The target was an HxlR-family DNA-binding transcriptional regulator from Amycolatopsis. The site in question combined helical surface with a short loop and neighbouring strands, and it was rich in charged side chains.

Target sequence: MTPQYRALLQILANKWSAPIIAELEKGPKRFGELRHNLLGVNPKVLVQTLRRLEEFGLVERKIYPTVPLHVEYSLTELGHRSTEPLRAVLAWAENYVDRCRPSTASSASLRVPAGRQPARPCPCRARTRAPS

The binder was a nanobody, numbered here sequentially along the chain rather than by an antibody scheme.

Starting sequence: QVQLVESGGGLVQPGGSLRLSCVASGFTEKDYYANWFRQAPGKEREFVAGVRSSDDYTYYADSVKGRFTVSRDDAKNTVYLQMNSLKPEDTGVYYCKRVPENSPNPLWGQGTQVTVSS

Here is the predicted structure of the unmutated complex.
């Protein structure tokens, strides 16, 4: 696996990448619309994640010369194609949590503590801490 | 029942024009995105064009800019794709998709065939 592919996988694994792609799959959105729909996202984290997605060609940013300045984000063609693989991985992870019983969590819940994301994939990894 | 039905596809010569219609029934959301996708045989479905209903902002794939136009008729709950200067590369099944602005649930049509051939 080349360093370039590793970096792509790291951004796609970011907490906010899939939610951002899902929102932009609907159509172009302004930064404020994304922040409003992605409850709990830190604006600095949102900007950083969007820039990373743009660097990898999944998201594009368009600046409209209006007053005030108008900036919108949209999926590129490659970004649209990324939705199916991401959806497949998330579906597999959800199915894994439903069928798997954590070996280290004798009384712990099988649920992800934050939101609807599955959590209990690995006994050596605590369910209460999501990657950032 | 909520559904989208595409129509207006057919066989047309290169340089010709077609207008696709996407009629929504049972869809009552005022604010939505309406997008057109197409899929050629053996290829992945690709984005073509769309419109954001709240302000009628239209957006296009580079391959169709200047040739295709999206429009809406709210009274008929219909979204159109006017396709001009058609090329053989535009051949494929065209699908419409609607997504309410405040809902994650997309609605897809069944598709209409467009064939550009001499």
């Amino acid at each position: 696996m080349t360093p370039q592919y590793r970096a792509l996988l790291q951004i796609l694994a970011n907490k906010w990448s899939a939610p951002i792609i899902a929102e932009l799959e609907k159509g172009p959105k302004r930064f404020g619309e994304l922040r409003h729909n992605l409850l709990g996202v830190n604006p600095k984290v949102l900007v950083q994640t969007l820039r990373r997605l743009e660097e990898f060609g999944l998201v594009e940013r368009k600046i409209y010369p209006t007053v005030p300045l108008h900036v919108e984000y949209s999926l590129t063609e490659l970004g649209h194609r990324s939705t199916e693989p991401l959806r497949a991985v998330l579906a597999w992870a959800e199915n894994y949590v439903d069928r798997c019983r954590p070996s280290t969590a004798s009384s712990a819940s099988l649920r992800v503590p934050a939101g609807r994301q599955p959590a209990r994939p690995c006994p050596c990894r605590a369910r209460t801490r999501a990657p950032s | 029942q909520v559904q989208l039905v595409e129509s207006g596809g057919g066989l047309v010569q290169p340089g010709g024009s077609l207008r696709l219609s996407c009629v929504a029934s049972g869809f009552t959301e005022k604010d939505y995105y309406a997008n057109w996708f197409r899929q050629a045989p053996g290829k992945e479905r690709e984005f073509v064009a769309g419109v954001r209903s709240s302000d009628d902002y239209t957006y296009y794939a580079d391959s169709v800019k200047g040739r295709f136009t999206v429009s809406r008729d709210d009274a008929k709950n219909t979204v159109y794709l006017q396709m001009n200067s058609l090329k053989p590369e535009d051949t494929g099944v065209y699908y419409c998709k609607r997504v309410p602005e405040n809902s994650p649930n997309p609605l897809w049509g069944q598709g209409t065939q467009v064939t550009v051939s001499s």

All structures and binding changes below were computed, not observed. Each variant was made from the best design so far, the incumbent, and compared with it. The starting design had no reliably modelled position on the target.

Predicted effect on affinity, P100S with N102D: about none. Neither new CDR3 side chain made steady contact with the target, and the starting design stayed the incumbent.

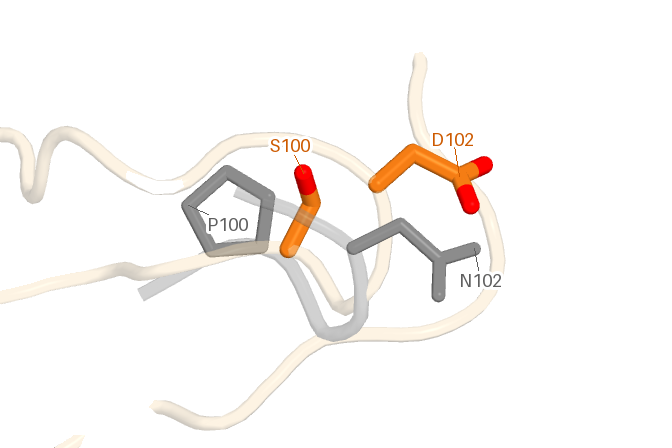
P100S and N102D, with no target residue near enough to draw; close-ups show old side chains in gray, new ones in orange and target residues in blue. Dashes in these pictures mark polar contacts in a single prediction; some don't hold up in repeat predictions, and the text doesn't count them.

The short version for N105S: predicted to bind worse. This swapped one small polar CDR3 residue for another. The binding mode was uncertain before and after, so no contact could explain the drop.

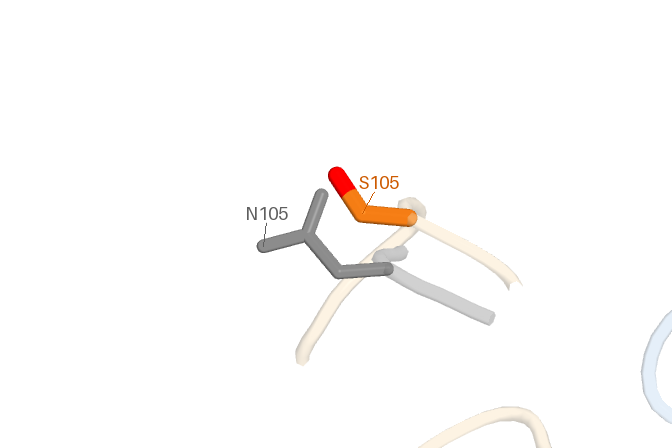
N105S, with no target residue in range.

Looked at V99Y, P100A and P104Y together. Predicted call: reduced binding. CDR3 gained two aromatic rings and lost two prolines, which probably made it bulkier and more flexible, but the nanobody still found no convincing placement.

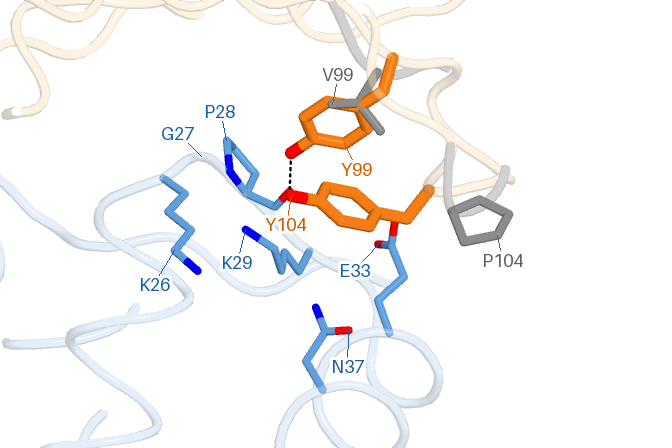
V99Y and P104Y near target K26, G27, P28 and K29, with the old binder laid onto the new pose.

Expected effect on affinity, Y33F with R52K and S103A: detrimental. These conservative mutations removed hydroxyls from CDR1 and CDR3 and replaced a CDR2 guanidinium with an amine. With the complex still uncertain, I could not tie the loss to any of them.

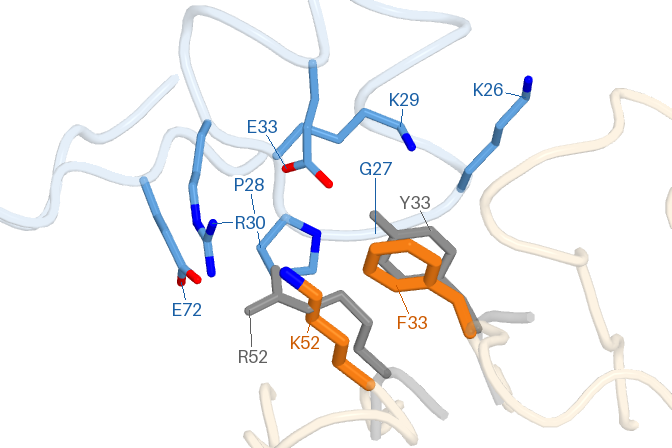
Y33F and R52K near target K26, P28, K29 and E33.

The short version for N35L, Y59E and P100G: predicted weaker binding. A polar CDR1 residue became hydrophobic, a CDR2 ring became an acid, and CDR3 was loosened. Again there was no trustworthy interface to read.

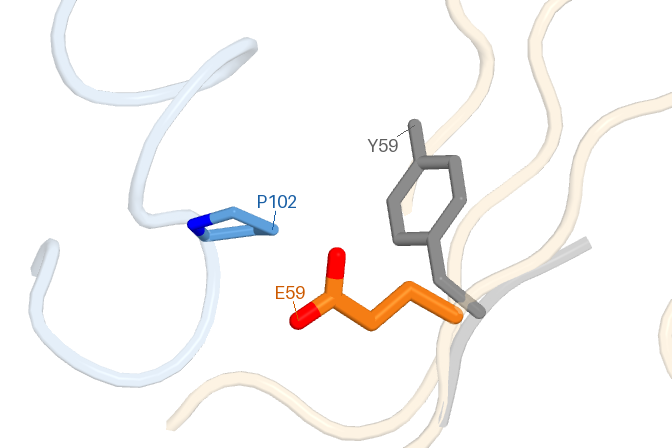
Y59E near target P102, with the old binder laid onto the new pose.

Next came Y57W, K97Y and S103W. Predicted call: reduced binding. Large aromatics in CDR2 and CDR3 offered more surface to bury, but the model still could not place the nanobody with confidence.

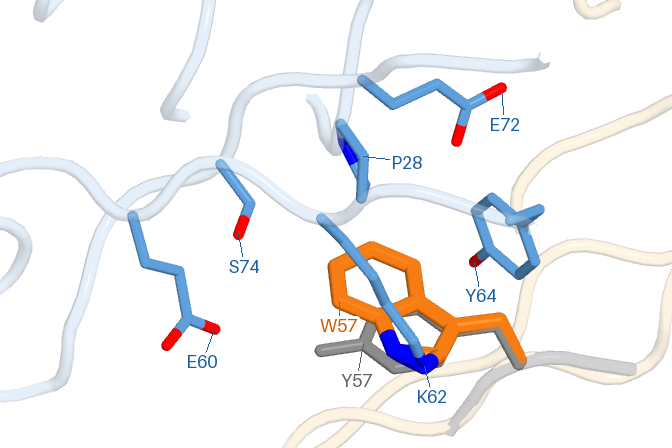
Y57W near target P28, K62, Y64 and E72, with the old binder laid onto the new pose.

Predicted effect on affinity, P100S alone: beneficial. The nanobody now had a credible placement, with S100 just grazing target K26. So light a contact hardly explained the gain, and I suspect serine let CDR3 take a shape that proline had prevented. The earlier pairing with N102D had shown no such gain. P100S was carried forward.

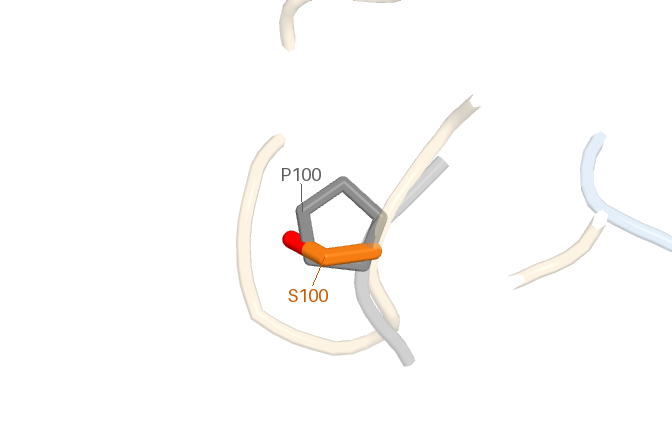
P100S, with no target residue near enough to draw.

The short version for V99G with N102D: expected to bind much better. V99 had rested against target K26, whereas G99 made no steady contact, and position 102 made none before or after.

What changed was how the nanobody sat. Its Y33 left target G27 and the P28 backbone to pack against and hydrogen-bond with E25, while its N35 moved its hydrogen bond from the backbone of K26 to that of E25. Removing the valine may have made room for this shift, though the two mutations were not separated here. Both joined the incumbent.

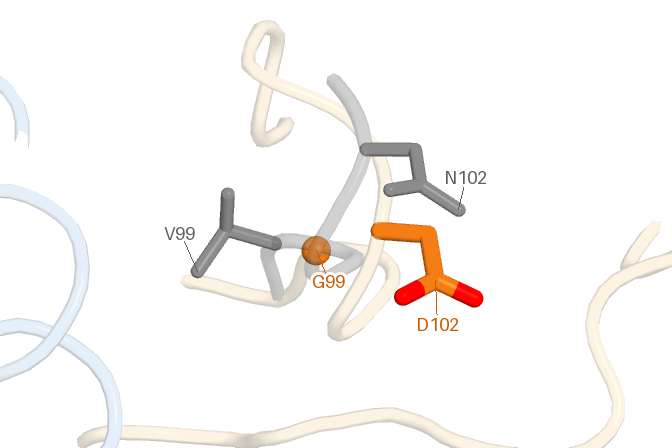
V99G and N102D, with the old binder laid onto the new pose and no target residue in range.

Then came Y33W, S53A and S54D. Predicted call: enhanced binding. In CDR1, W33 lost the tyrosine's hydrogen bond to target E25 but still lay against E25 and K26, whose side-chain carbons can suit a broad ring. CDR2 positions 53 and 54 had no steady contacts either way.

Nearby, binder R52 gave up a hydrogen bond to the K26 backbone and an awkward closeness to positive K29, instead packing on G27 and forming a salt bridge with E33. Binder Y57 gained packing on E72, while binder D62 lost its salt bridge to target K62. The better charge pairing at R52 plausibly helped. All three mutations were kept, with no way to divide the credit.

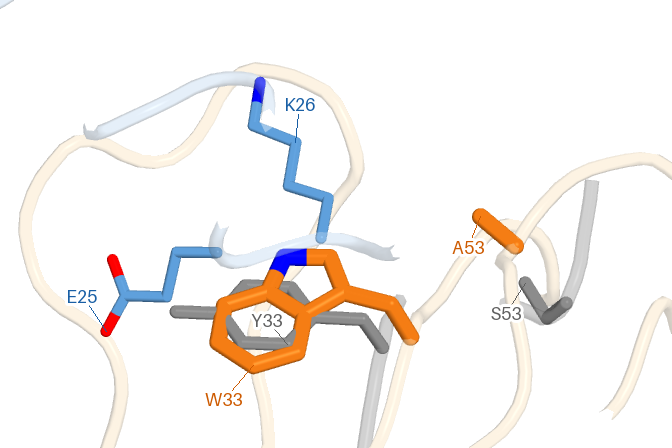
Y33W and S53A, with target E25 and K26.

Expected effect on affinity, Y59S with N105D and P106L: strongly detrimental. In the incumbent, Y59 of CDR2 covered target G27 and P28, while in CDR3 P106 leaned on R87 and N105 brushed it. The variant had no dependable placement. Serine could hardly replace a ring lying over a glycine-proline loop, although the CDR3 mutations may also have contributed.

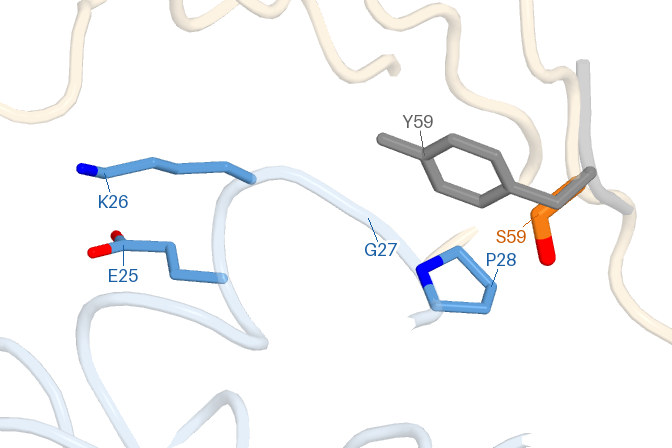
Y59S by target E25, K26, G27 and P28, with the variant laid onto the earlier design's pose.

The short version for W33Y, S100A and P104Y: predicted to bind worse. Y33 still packed on target E25 and K26, and position 100 stayed clear of the target. Where P104 had only skimmed R87, Y104 hydrogen-bonded to it through the binder backbone and packed on A22. Binder K97 gained packing on E25 but lost its hydrogen bond to T83. That loss or the smaller ring at 33 may have outweighed the new contacts.

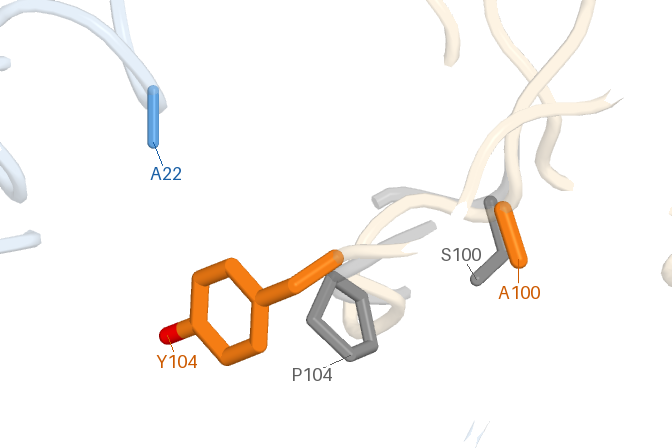
P104Y and S100A, with target A22.

Looked at S100E on its own. Predicted call: greatly reduced binding. S100 had no steady target contact, yet with glutamate the model no longer settled on a binding mode. The contacts did not explain this. My guess is that a longer, charged side chain disturbed the loop, especially with binder E101 and D102 next in line.

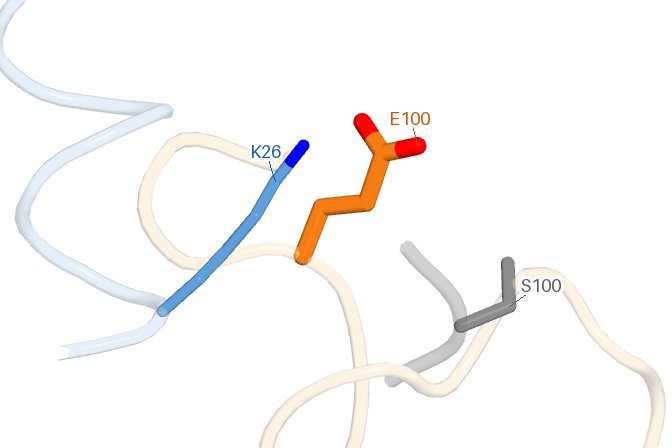
S100E near target K26, with the variant laid onto the earlier design's pose.

Predicted effect on affinity, W33A with P104D and P106Y: strongly detrimental. Alanine removed the ring that had covered target E25 and K26, and both CDR3 prolines beside R87 were replaced. No reliable complex remained. Lost packing and lost loop rigidity were both plausible causes.

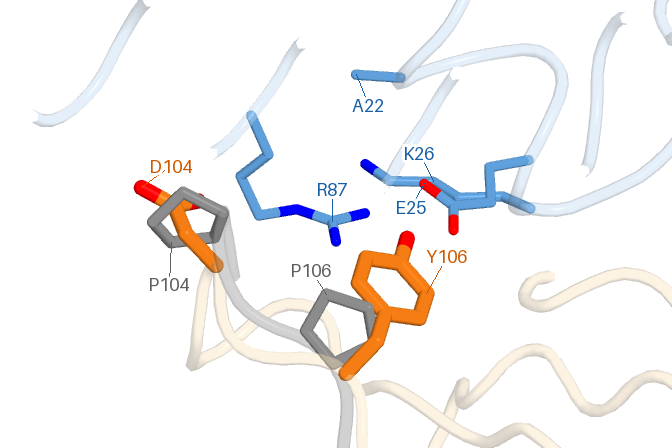
P106Y and P104D near target A22, E25, K26 and R87.

The short version for W33F, Y57D and P106L: expected to bind much worse. F33 still packed on target E25 and K26, and L106 on R87. But Y57 had packed on P28 and E72 and hydrogen-bonded to E72, and D57 replaced all that with a negative charge beside the glutamate.

Binder D54 also ended up near acidic E33, and K97 lost its hydrogen bond to T83. A new salt bridge from binder E44 to R81 evidently did not compensate. Y57D was my main suspect, though it was not tested alone.

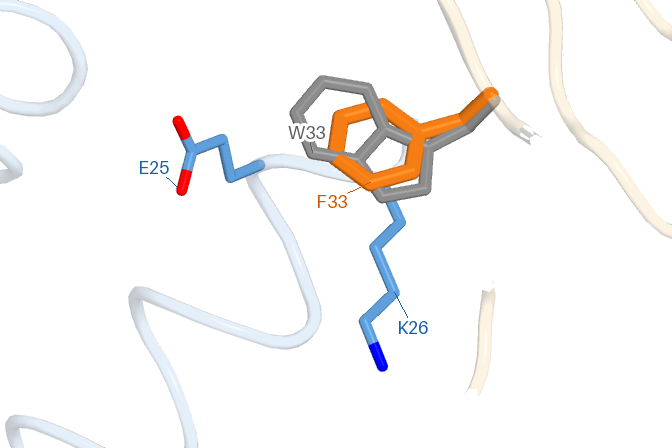
W33F, with target E25 and K26.

Next came R52N with D102N. Predicted call: greatly reduced binding. R52 had packed on target G27, hydrogen-bonded to the P28 backbone and paired with E33. The short, neutral N52 managed only a glancing contact with K26. Position 102 stayed out of steady contact, so losing arginine's reach and charge seemed the likelier cause.

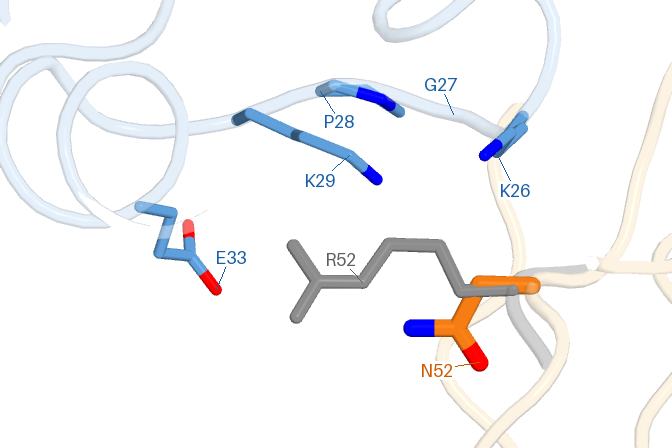
R52N near target K26, G27, P28, K29 and E33.

Expected effect on affinity, W33Y with A53S and D102N: detrimental. Y33 kept the packing on target E25 and K26 and regained its hydrogen bond to E25, while positions 53 and 102 made no steady contacts. Binder Y59 gained packing on K26.

However, R52 left G27 and E33 for the K26 backbone, close to K29 again, and Y57 lost its packing on E72. This largely undid the earlier CDR2 rearrangement and probably accounted for the drop. Since D54 was still present, it apparently could not hold that arrangement alone.

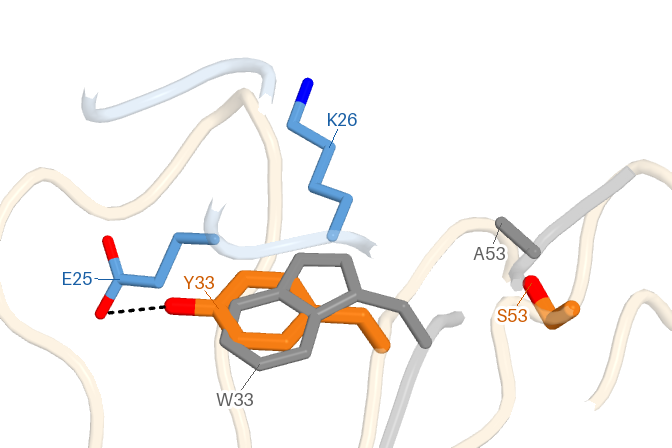
W33Y and A53S, with target E25 and K26.

The best design overall therefore carried Y33W, S53A, S54D, V99G, P100S and N102D. It was predicted to bind far better than the start, with a confidently modelled interface.

Final sequence: QVQLVESGGGLVQPGGSLRLSCVASGFTEKDYWANWFRQAPGKEREFVAGVRADDDYTYYADSVKGRFTVSRDDAKNTVYLQMNSLKPEDTGVYYCKRGSEDSPNPLWGQGTQVTVSS

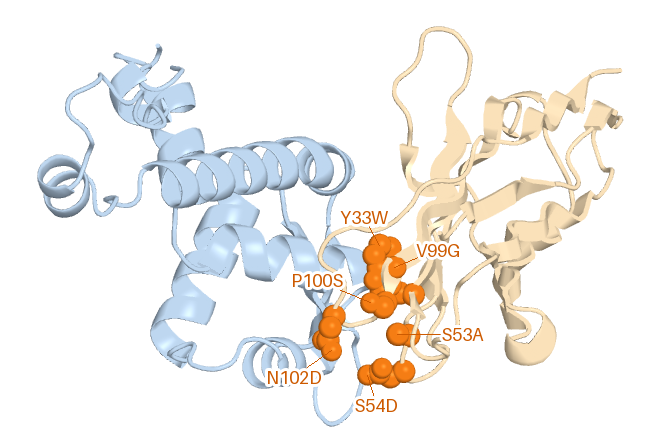
The final complex, with the target in pale blue, the binder in pale orange and side chains that differ from the start as orange spheres.

For this target, the predictions favored covering the stretch from E25 to P28 with aromatics: tryptophan at binder position 33 over E25 and K26, and tyrosines at 57 and 59 against the loop, with Y57 also hydrogen-bonding to E72. They favored a long positive side chain at 52 to reach E33. Binder N35 hydrogen-bonded to the E25 backbone, and the backbone of binder E101 to K26.

On the helical side, binder K97 paired with E25 and E84 and hydrogen-bonded to T83, while P106 packed on R87. The framework contributed too, with F37 and F47 on H80, E44 on R81 and W108 on E84, though none of those four was mutated. Like charges remained between binder E46 and target E77, binder K65 and target K62, and binder K97 and target R87.

The predictions also favored small residues at 99 and 100, which seemed to matter through loop shape more than contact. They argued against glutamate at 100 and, less directly because mutations came in groups, against an acid facing E72, a short neutral residue at 52, or stripping the rings from 33 and 59.